Mutating an antibody Fv against an FkbM family methyltransferase

A leucine on one of the target's helices sits amid the binding site, where the starting antibody meets it with both chains. The target is an FkbM family methyltransferase from Xanthomonadales. All structures and binding effects here are model predictions, so experiments might show something different.

Target sequence: MWIRHCIARIEASNSGYLDQVGWIRTRAERIALDASGEPMPWFTYPALHFLRERVKPDWRVLEFGAGMGTLWWSRHVREAVAIEHDADWADHVTNKCNARLIRVSAGSAEDYLRPALISGTYSVVIVDGIFRNECLAIAPSLLDNGGVIVLDDAQREEYRSAVEALRGQGFKLLPLHGPQPVSKHPGCTAILYRDVNVLGL

Starting Fv: VH: QVQLVQSGAEVKKPGSSVKVSCKASGGTFNKYAQSWVRQAPGQGLEWMGGINPVSGRINYAQKFQGRVTITADESTSTAYMELSSLRSEDTAVYYCARSNREGVPTVIIVWGQGTTVTVSS VL: QSVLTQPPSVSEAPRQRVTISCSGSSSMFILFIANWYQQLPGKAPKLLIYYSDEQASGVSDRFSGSKSGTSASLAISGLQSEDEADYYCAAFDLRLQAQVFGGGTQLTVL

Predicted complex (target, then binder):
Amino acid sequence: MWIRHCIARIEASNSGYLDQVGWIRTRAERIALDASGEPMPWFTYPALHFLRERVKPDWRVLEFGAGMGTLWWSRHVREAVAIEHDADWADHVTNKCNARLIRVSAGSAEDYLRPALISGTYSVVIVDGIFRNECLAIAPSLLDNGGVIVLDDAQREEYRSAVEALRGQGFKLLPLHGPQPVSKHPGCTAILYRDVNVLGL
Amino acid sequence: QVQLVQSGAEVKKPGSSVKVSCKASGGTFNKYAQSWVRQAPGQGLEWMGGINPVSGRINYAQKFQGRVTITADESTSTAYMELSSLRSEDTAVYYCARSNREGVPTVIIVWGQGTTVTVSS
Amino acid sequence: QSVLTQPPSVSEAPRQRVTISCSGSSSMFILFIANWYQQLPGKAPKLLIYYSDEQASGVSDRFSGSKSGTSASLAISGLQSEDEADYYCAAFDLRLQAQVFGGGTQLTVL
């Protein structure tokens, strides 16, 4: 018992890696913020660091699921679009950024997904809301030339079949495992991409 | 209001090619996917293929793969469909079609007037 | 043979209501979004209903659409002789990036 408390205190120290990336703050505030208190995508830290170095200001980005990531994207790309089914949460996010929030019903996959299909095509499609298997199934149709798909919580078994179907369509998988905001558990943010892609992979 | 104006009727011999044009009047050409649909006499509608002028992506129906070529000229707001190795079964009315402005082209919103192509010896 | 199945014909009396069905396969469509087109004799097709239940601009309220799973219906109320036409359902195949048309339904107003 005592040894585990000591290890946990050392690993969570204010001078360590978890403090430097802002993780300690996110545990307290339960919001995806960086060390400076600025909004960030709810990705694993390796995925965030990878994407941050490659984001282009002329991108259009679609998120399934609005949040602090929506604020971050809206500041870094030409257009950020978020699909959100929770009306109160959508209002909360809309008041904080200039992203285009599309409010949808969660009553069926069609009601959730159809507004995305008619909203445009994108350099990046982020799957981080509900109906994620269905989102993955339609995501290739939402991509511009060289567009990529970002799947949060890619480690979950329930997404394996949808990911394998995308691999059968020529997508390759870059799994970025690591710590993530708010959670004490490791996660995986995966990037699905084709040979020609906006990330230079 | 957007209109799609197609080239005039054509009479062709078997084995030849036909190229049908479709000029968009009004609206922005490069924001809409364009496709081609044909209808043989007394038959239903048959999708042939389409091009997205923003992404440049071209898709052909399997039946026409290898015989059909779809192109677009943004500077003249004109789409083209060329069908080669014509047979009598290719006698039909050929429609150009414009899909929804943004997103996946799920809905055809505007149809051209049609171009009759007759293939006879 | 069409992936989308429609009855070849339907008929109904003036001022009555008719429903035209359109059935697809769940194995074919990831997301089934039906559109309906009217083709008057000798004319190009015209959009009536899109996204399963939205009326196109200028289309009478007598035309309505509905959907359940991979089945869709076009309803025409208050039938008029002007409604005699062929009616096509269509859906977009996301895997092939292609429009798919039903075989069409000829409506007669008796």

The prefixes H: and L: mark the antibody's heavy and light chains, each numbered sequentially; unprefixed residues belong to the target. Initially, that leucine, Leu117, touches H:Val104, L:Leu31 and L:Leu94. Each mutant is built on and compared with the working design, the best so far.

1. Do H:R101F and L:L94F cost us anything in binding? Prediction: No, they gain binding. In CDR-L3, L:Phe94 rests against Leu117 and Ile138 as the leucine did, and its broader ring may cover this hydrophobic patch better. Position H:101 in CDR-H3 makes no lasting contact before or after. Neither mutation can be credited alone, and both enter the working design.

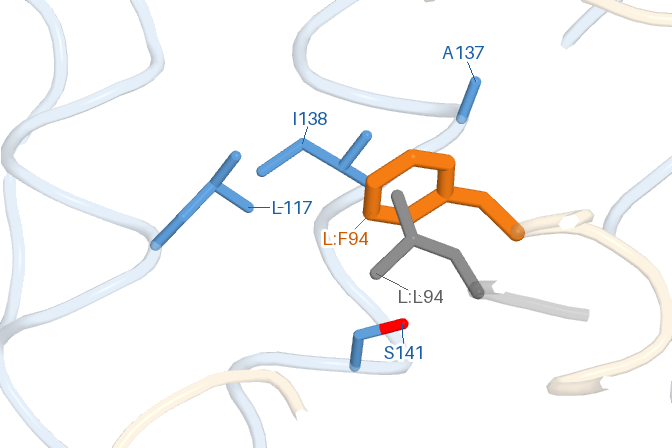
L:L94F beside Leu117, Ala137, Ile138 and Ser141, with the old side chain gray, the new one orange and target residues blue. Here and below, any dashes link polar atoms that lie close in one sampled model; only those that persist from model to model count as bonds in the text.

2. Does L:F94I weaken or strengthen binding? Prediction: It weakens it greatly. The phenylalanine lay against Leu117 and Ile138, but the mutant cannot be placed on the target with confidence. Hydrophobicity alone seems insufficient, perhaps because isoleucine is shorter and branches near the backbone. L:Phe94 stays.

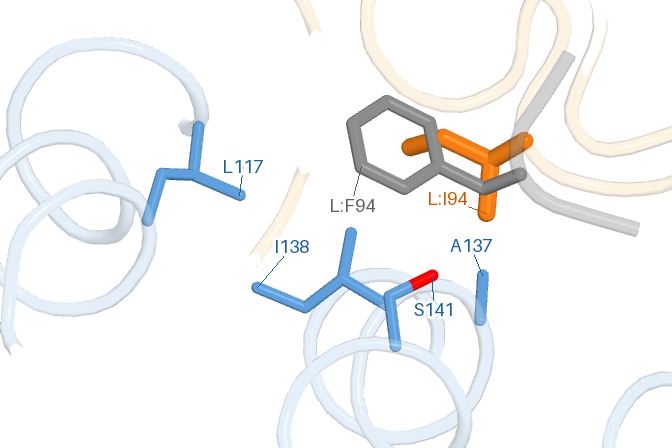
L:F94I with Leu117, Ala137, Ile138 and Ser141.

3. Is H:V54S something I'd regret ordering? Prediction: No, it improves binding. This CDR-H2 valine had no consistent contact, while serine just brushes Thr121 and Asp144. A small polar residue may suit those polar loop residues, though such faint contacts explain little. H:Ser54 joins the working design.

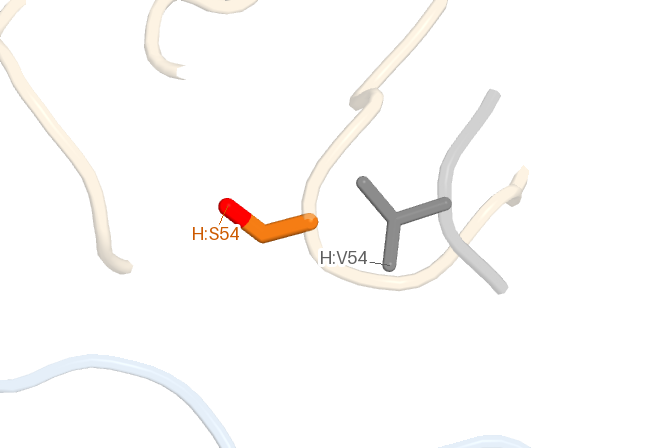
H:V54S, with no target residue near enough to draw.

4. Do H:S55T and L:I33Q favour or disfavour binding? Prediction: They strongly disfavour it. H:Ser55 grazed Thr121 and Leu143, whereas threonine grazes Asp144 and Asn145. In CDR-L1, L:Ile33 leaned on Glu110, while glutamine only skims Arg114. Lost packing or an awkward extra methyl could be responsible. Neither mutation is kept.

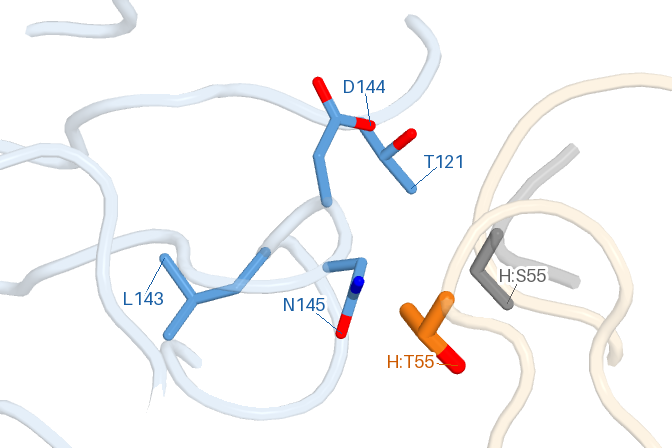
H:S55T near Thr121, Leu143, Asp144 and Asn145.

5. Does H:E102P cost us anything in binding? Prediction: Yes, a great deal is lost. The CDR-H3 glutamate only lightly touched Leu117 and Ile118, yet with proline no reliable binding arrangement emerges. Proline's ring restricts the backbone and may distort the loop carrying H:Val104. The glutamate stays.

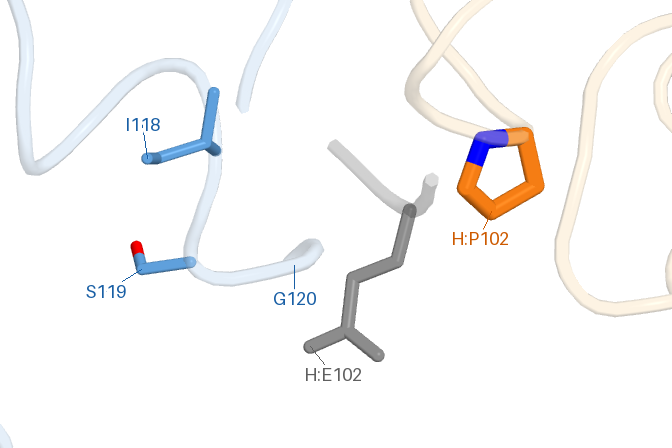
H:E102P laid onto the earlier design's pose, beside Ile118, Ser119 and Gly120.

6. Does L:F94Y weaken or strengthen binding? Prediction: It weakens it sharply. Tyrosine keeps the contacts with Leu117 and Ile138, and framework L:Lys67 gains packing against Glu110, so contacts do not explain the drop. The added hydroxyl may be costly to bury in a hydrophobic patch. The working design keeps phenylalanine.

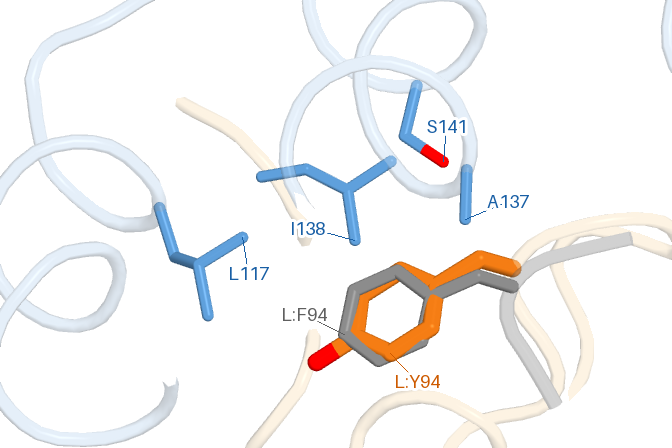
L:F94Y with Leu117, Ala137, Ile138 and Ser141.

7. Would I regret ordering H:S55Y with H:E102H? Prediction: Probably; binding gets worse. H:Tyr55 replaces serine's faint contacts with a hydrogen bond to the Ser141 backbone. H:His102 brushes Leu117 and Ile118 as glutamate did, plus Gly120. The new bond may not repay the added bulk or lost charge, and the pair is dropped.

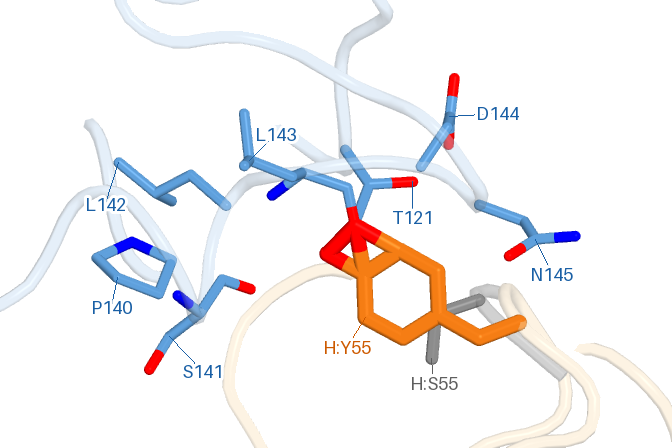
H:S55Y beside Thr121 and the stretch from Pro140 to Asn145.

8. Do H:S55A and L:F32G favour or disfavour binding? Prediction: They favour it. Where serine made only glancing contact, H:Ala55 nestles against Thr121 and forms a backbone-to-backbone hydrogen bond with Asn145. L:Phe32 scarcely reached Glu110, but the glycine's backbone hydrogen-bonds to Glu110 and Arg114, and L:Leu31's backbone now bonds to Arg114 too. Smaller residues plausibly let both loops approach more closely, although their separate shares are unknown. Both enter the working design.

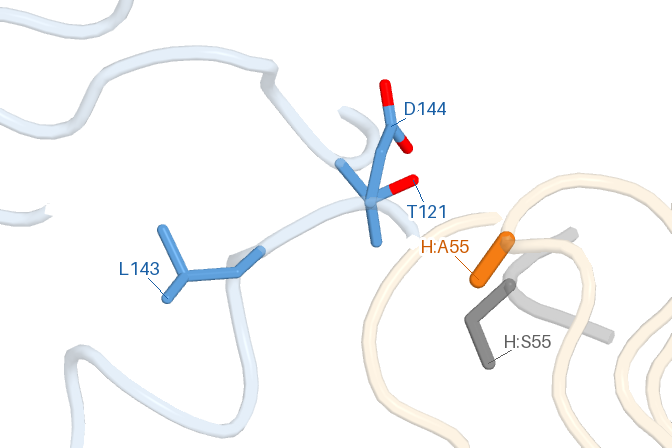
H:S55A near Thr121, Leu143 and Asp144.

9. Do H:E102P and L:I33F cost us anything in binding? Prediction: Yes, the loss is large. H:Glu102 lay against Gly120, whereas proline just grazes Thr121. L:Phe33 presses on Arg114 and Leu117, which isoleucine only brushed, but the antibody sits differently. H:Ala55 loses Thr121 and Asn145, and H:Arg57 approaches the like-charged Arg194. Both mutations are discarded.

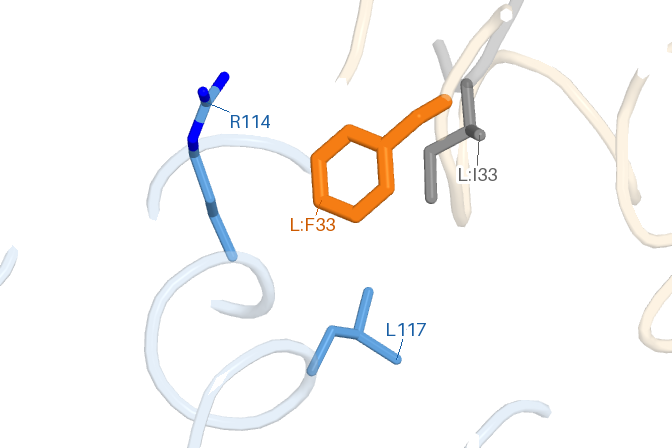
L:I33F beside Arg114 and Leu117.

10. Do H:P105S and L:I33F weaken or strengthen binding? Prediction: They weaken it greatly. Neither proline nor serine at H:105 engages the target consistently, though the swap could loosen CDR-H3. L:Phe33 again makes fuller contact with Arg114 and Leu117 while the antibody moves and H:Ala55 loses its hold. Better local packing may come at another loop's expense. The working design stands.

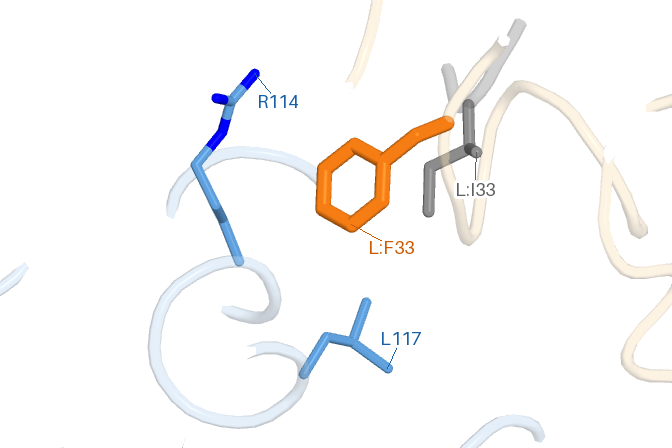
L:I33F with Arg114 and Leu117.

11. Is H:I108M with L:Q55R something I'd regret ordering? Prediction: Not really; binding is about unchanged. These CDR-H3 and CDR-L2 positions make no persistent contact before or after. Some contacts elsewhere lapse, including H:Glu102 with Gly120, apparently at little cost. Without a gain, the pair is not adopted.

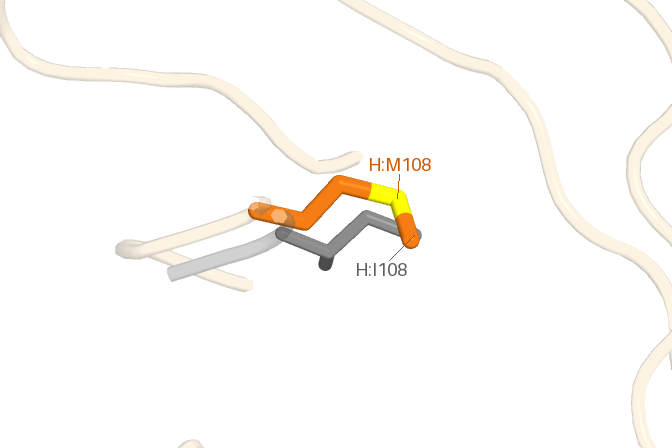
H:I108M, with no target residue close enough to show.

12. Do H:G56D and L:F94Q favour or disfavour binding? Prediction: They disfavour it. H:Asp56 skims Asn145 as glycine did. L:Gln94 hydrogen-bonds to Ser141 but gives up the ring's packing against Leu117 and Ile138, which L:Ile30 now contacts. The polar bond may be a poor trade, though the aspartate could also contribute. Neither is retained.

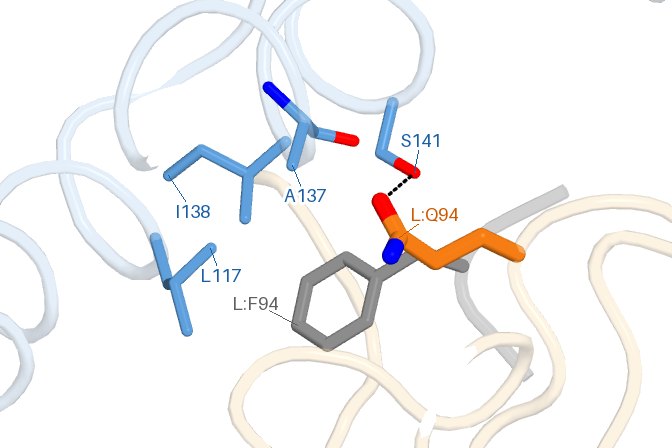
L:F94Q among Leu117, Ala137, Ile138 and Ser141.

13. Does H:V104P cost us anything in binding? Prediction: Yes, binding is lost. Proline preserves valine's packing against Leu117, Ser141 and Leu142, but the backbone-to-backbone hydrogen bond with Leu117 disappears. Proline has no amide hydrogen to donate, which likely explains the decline. H:Val104 stays.

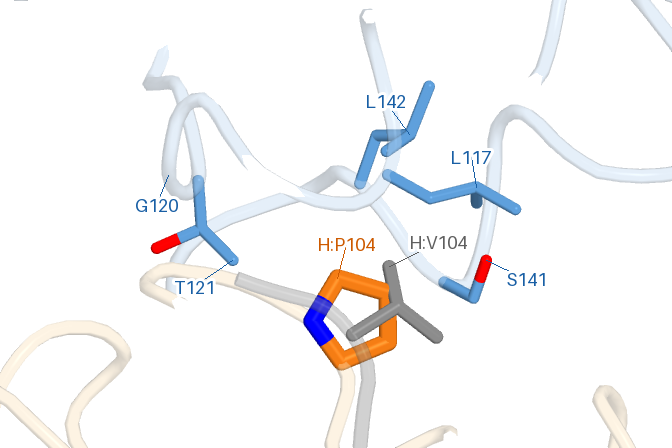
H:V104P among Leu117, Gly120, Thr121, Ser141 and Leu142.

14. Do H:V107P and L:I33F weaken or strengthen binding? Prediction: They weaken it. Position H:107 in CDR-H3 has no regular contact with either residue. L:Phe33 turns isoleucine's light touch into packing against Arg114, Leu117 and Ile118, but the antibody is again repositioned, parting H:Ala55 from Thr121 and H:Glu102 from Gly120. The pair is set aside.

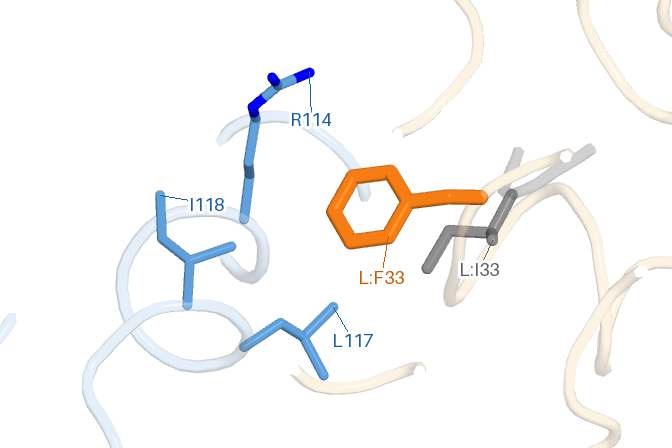
L:I33F beside Arg114, Leu117 and Ile118.

15. Would I regret ordering H:E102P alone on the current working design? Prediction: Probably; binding gets much worse. Glutamate's packing against Gly120 gives way to faint contact with Ile118 and Gly120. Backbone hydrogen bonds from L:Leu31 to Arg114 and from L:Gly32 to Glu110 also vanish, suggesting that a constrained CDR-H3 unsettles the light chain's grip too. H:Glu102 remains.

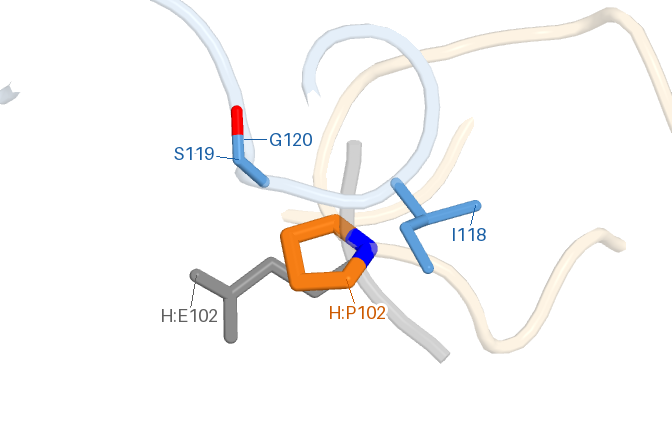
H:E102P beside Ile118, Ser119 and Gly120.

16. Do H:V104P and L:I33F favour or disfavour binding? Prediction: They strongly disfavour it. H:Pro104 again keeps valine's packing without its hydrogen bond. L:Phe33 lies more fully against Arg114, Leu117 and Ile118, while the antibody shifts and L:Leu31 leaves Glu110 and Leu113. This mutant fares worse than H:V104P alone, suggesting that the phenylalanine adds harm. Neither is kept.

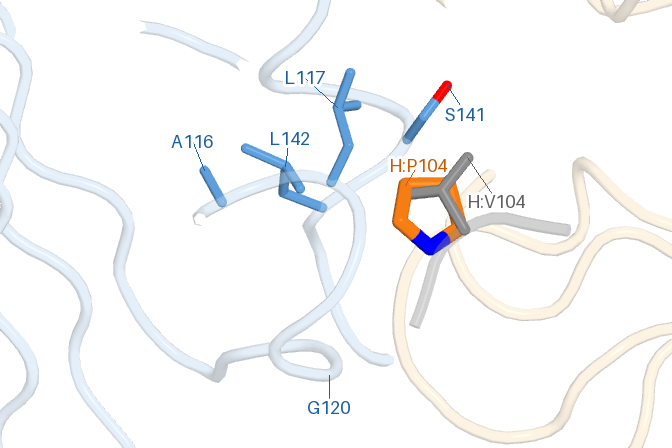
H:V104P with Ala116, Leu117, Gly120, Ser141 and Leu142.

17. Does L:I30G cost us anything in binding? Prediction: Yes, binding falls. The CDR-L1 isoleucine only grazed Ile138, and glycine makes no lasting contact. Neighbouring L:Leu31, however, trades Glu110 and Leu113 for Glu134, so the isoleucine may help hold the loop in shape. L:Ile30 stays.

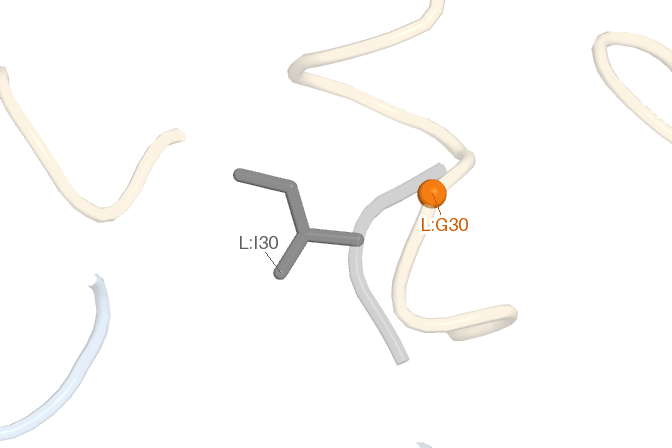
L:I30G, with the old binder laid onto the new pose and no target residue near enough to draw.

The best design overall is mutant 8, carrying H:V54S, H:S55A, H:R101F, L:F32G and L:L94F. It is predicted to bind far better than the starting Fv, with a confidently modelled interface.

Final Fv: VH: QVQLVQSGAEVKKPGSSVKVSCKASGGTFNKYAQSWVRQAPGQGLEWMGGINPSAGRINYAQKFQGRVTITADESTSTAYMELSSLRSEDTAVYYCARSNFEGVPTVIIVWGQGTTVTVSS VL: QSVLTQPPSVSEAPRQRVTISCSGSSSMFILGIANWYQQLPGKAPKLLIYYSDEQASGVSDRFSGSKSGTSASLAISGLQSEDEADYYCAAFDFRLQAQVFGGGTQLTVL

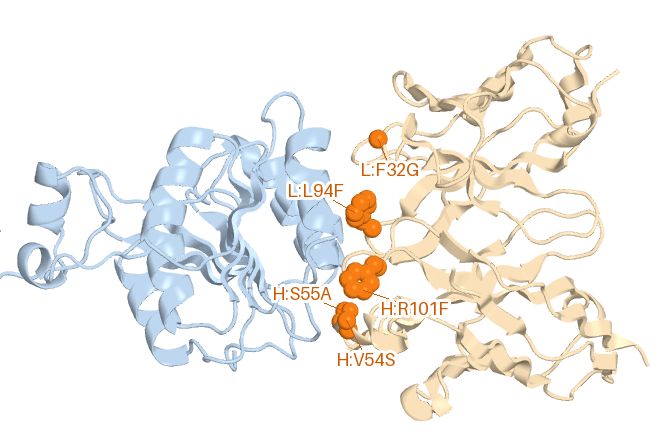
The whole final complex, with the target pale blue, the binder pale orange and side chains that differ from the start as orange spheres.

What does this target want from a binder? The predictions favour hydrophobic cover around Leu117. That means phenylalanine at L:94, reaching Ile138, and valine at H:104, which contacts Ser141 and Leu142 while its backbone bonds to Leu117.

At the edges, they favour small residues and backbone hydrogen bonds: H:Ser54 and H:Ala55 near Thr121 and Asn145, and L:Gly32 at Glu110 and Arg114. L:Leu31 adds packing along that helix, with L:Ile30 apparently supporting it. H:Arg57 and L:Gln97 bond to the target's backbone, and L:Lys67 forms a salt bridge with Glu110, though these were never mutated.

The predictions argue against proline at H:102 or H:104, isoleucine or tyrosine at L:94, and glycine at L:30. Glutamine at L:94, larger residues at H:55 and replacements for L:Ile33 also look unpromising, but were tried only in pairs. Every mutant with L:Phe33 gained local packing, shifted the antibody and lost predicted binding, so judge a new contact by what happens across the whole interface.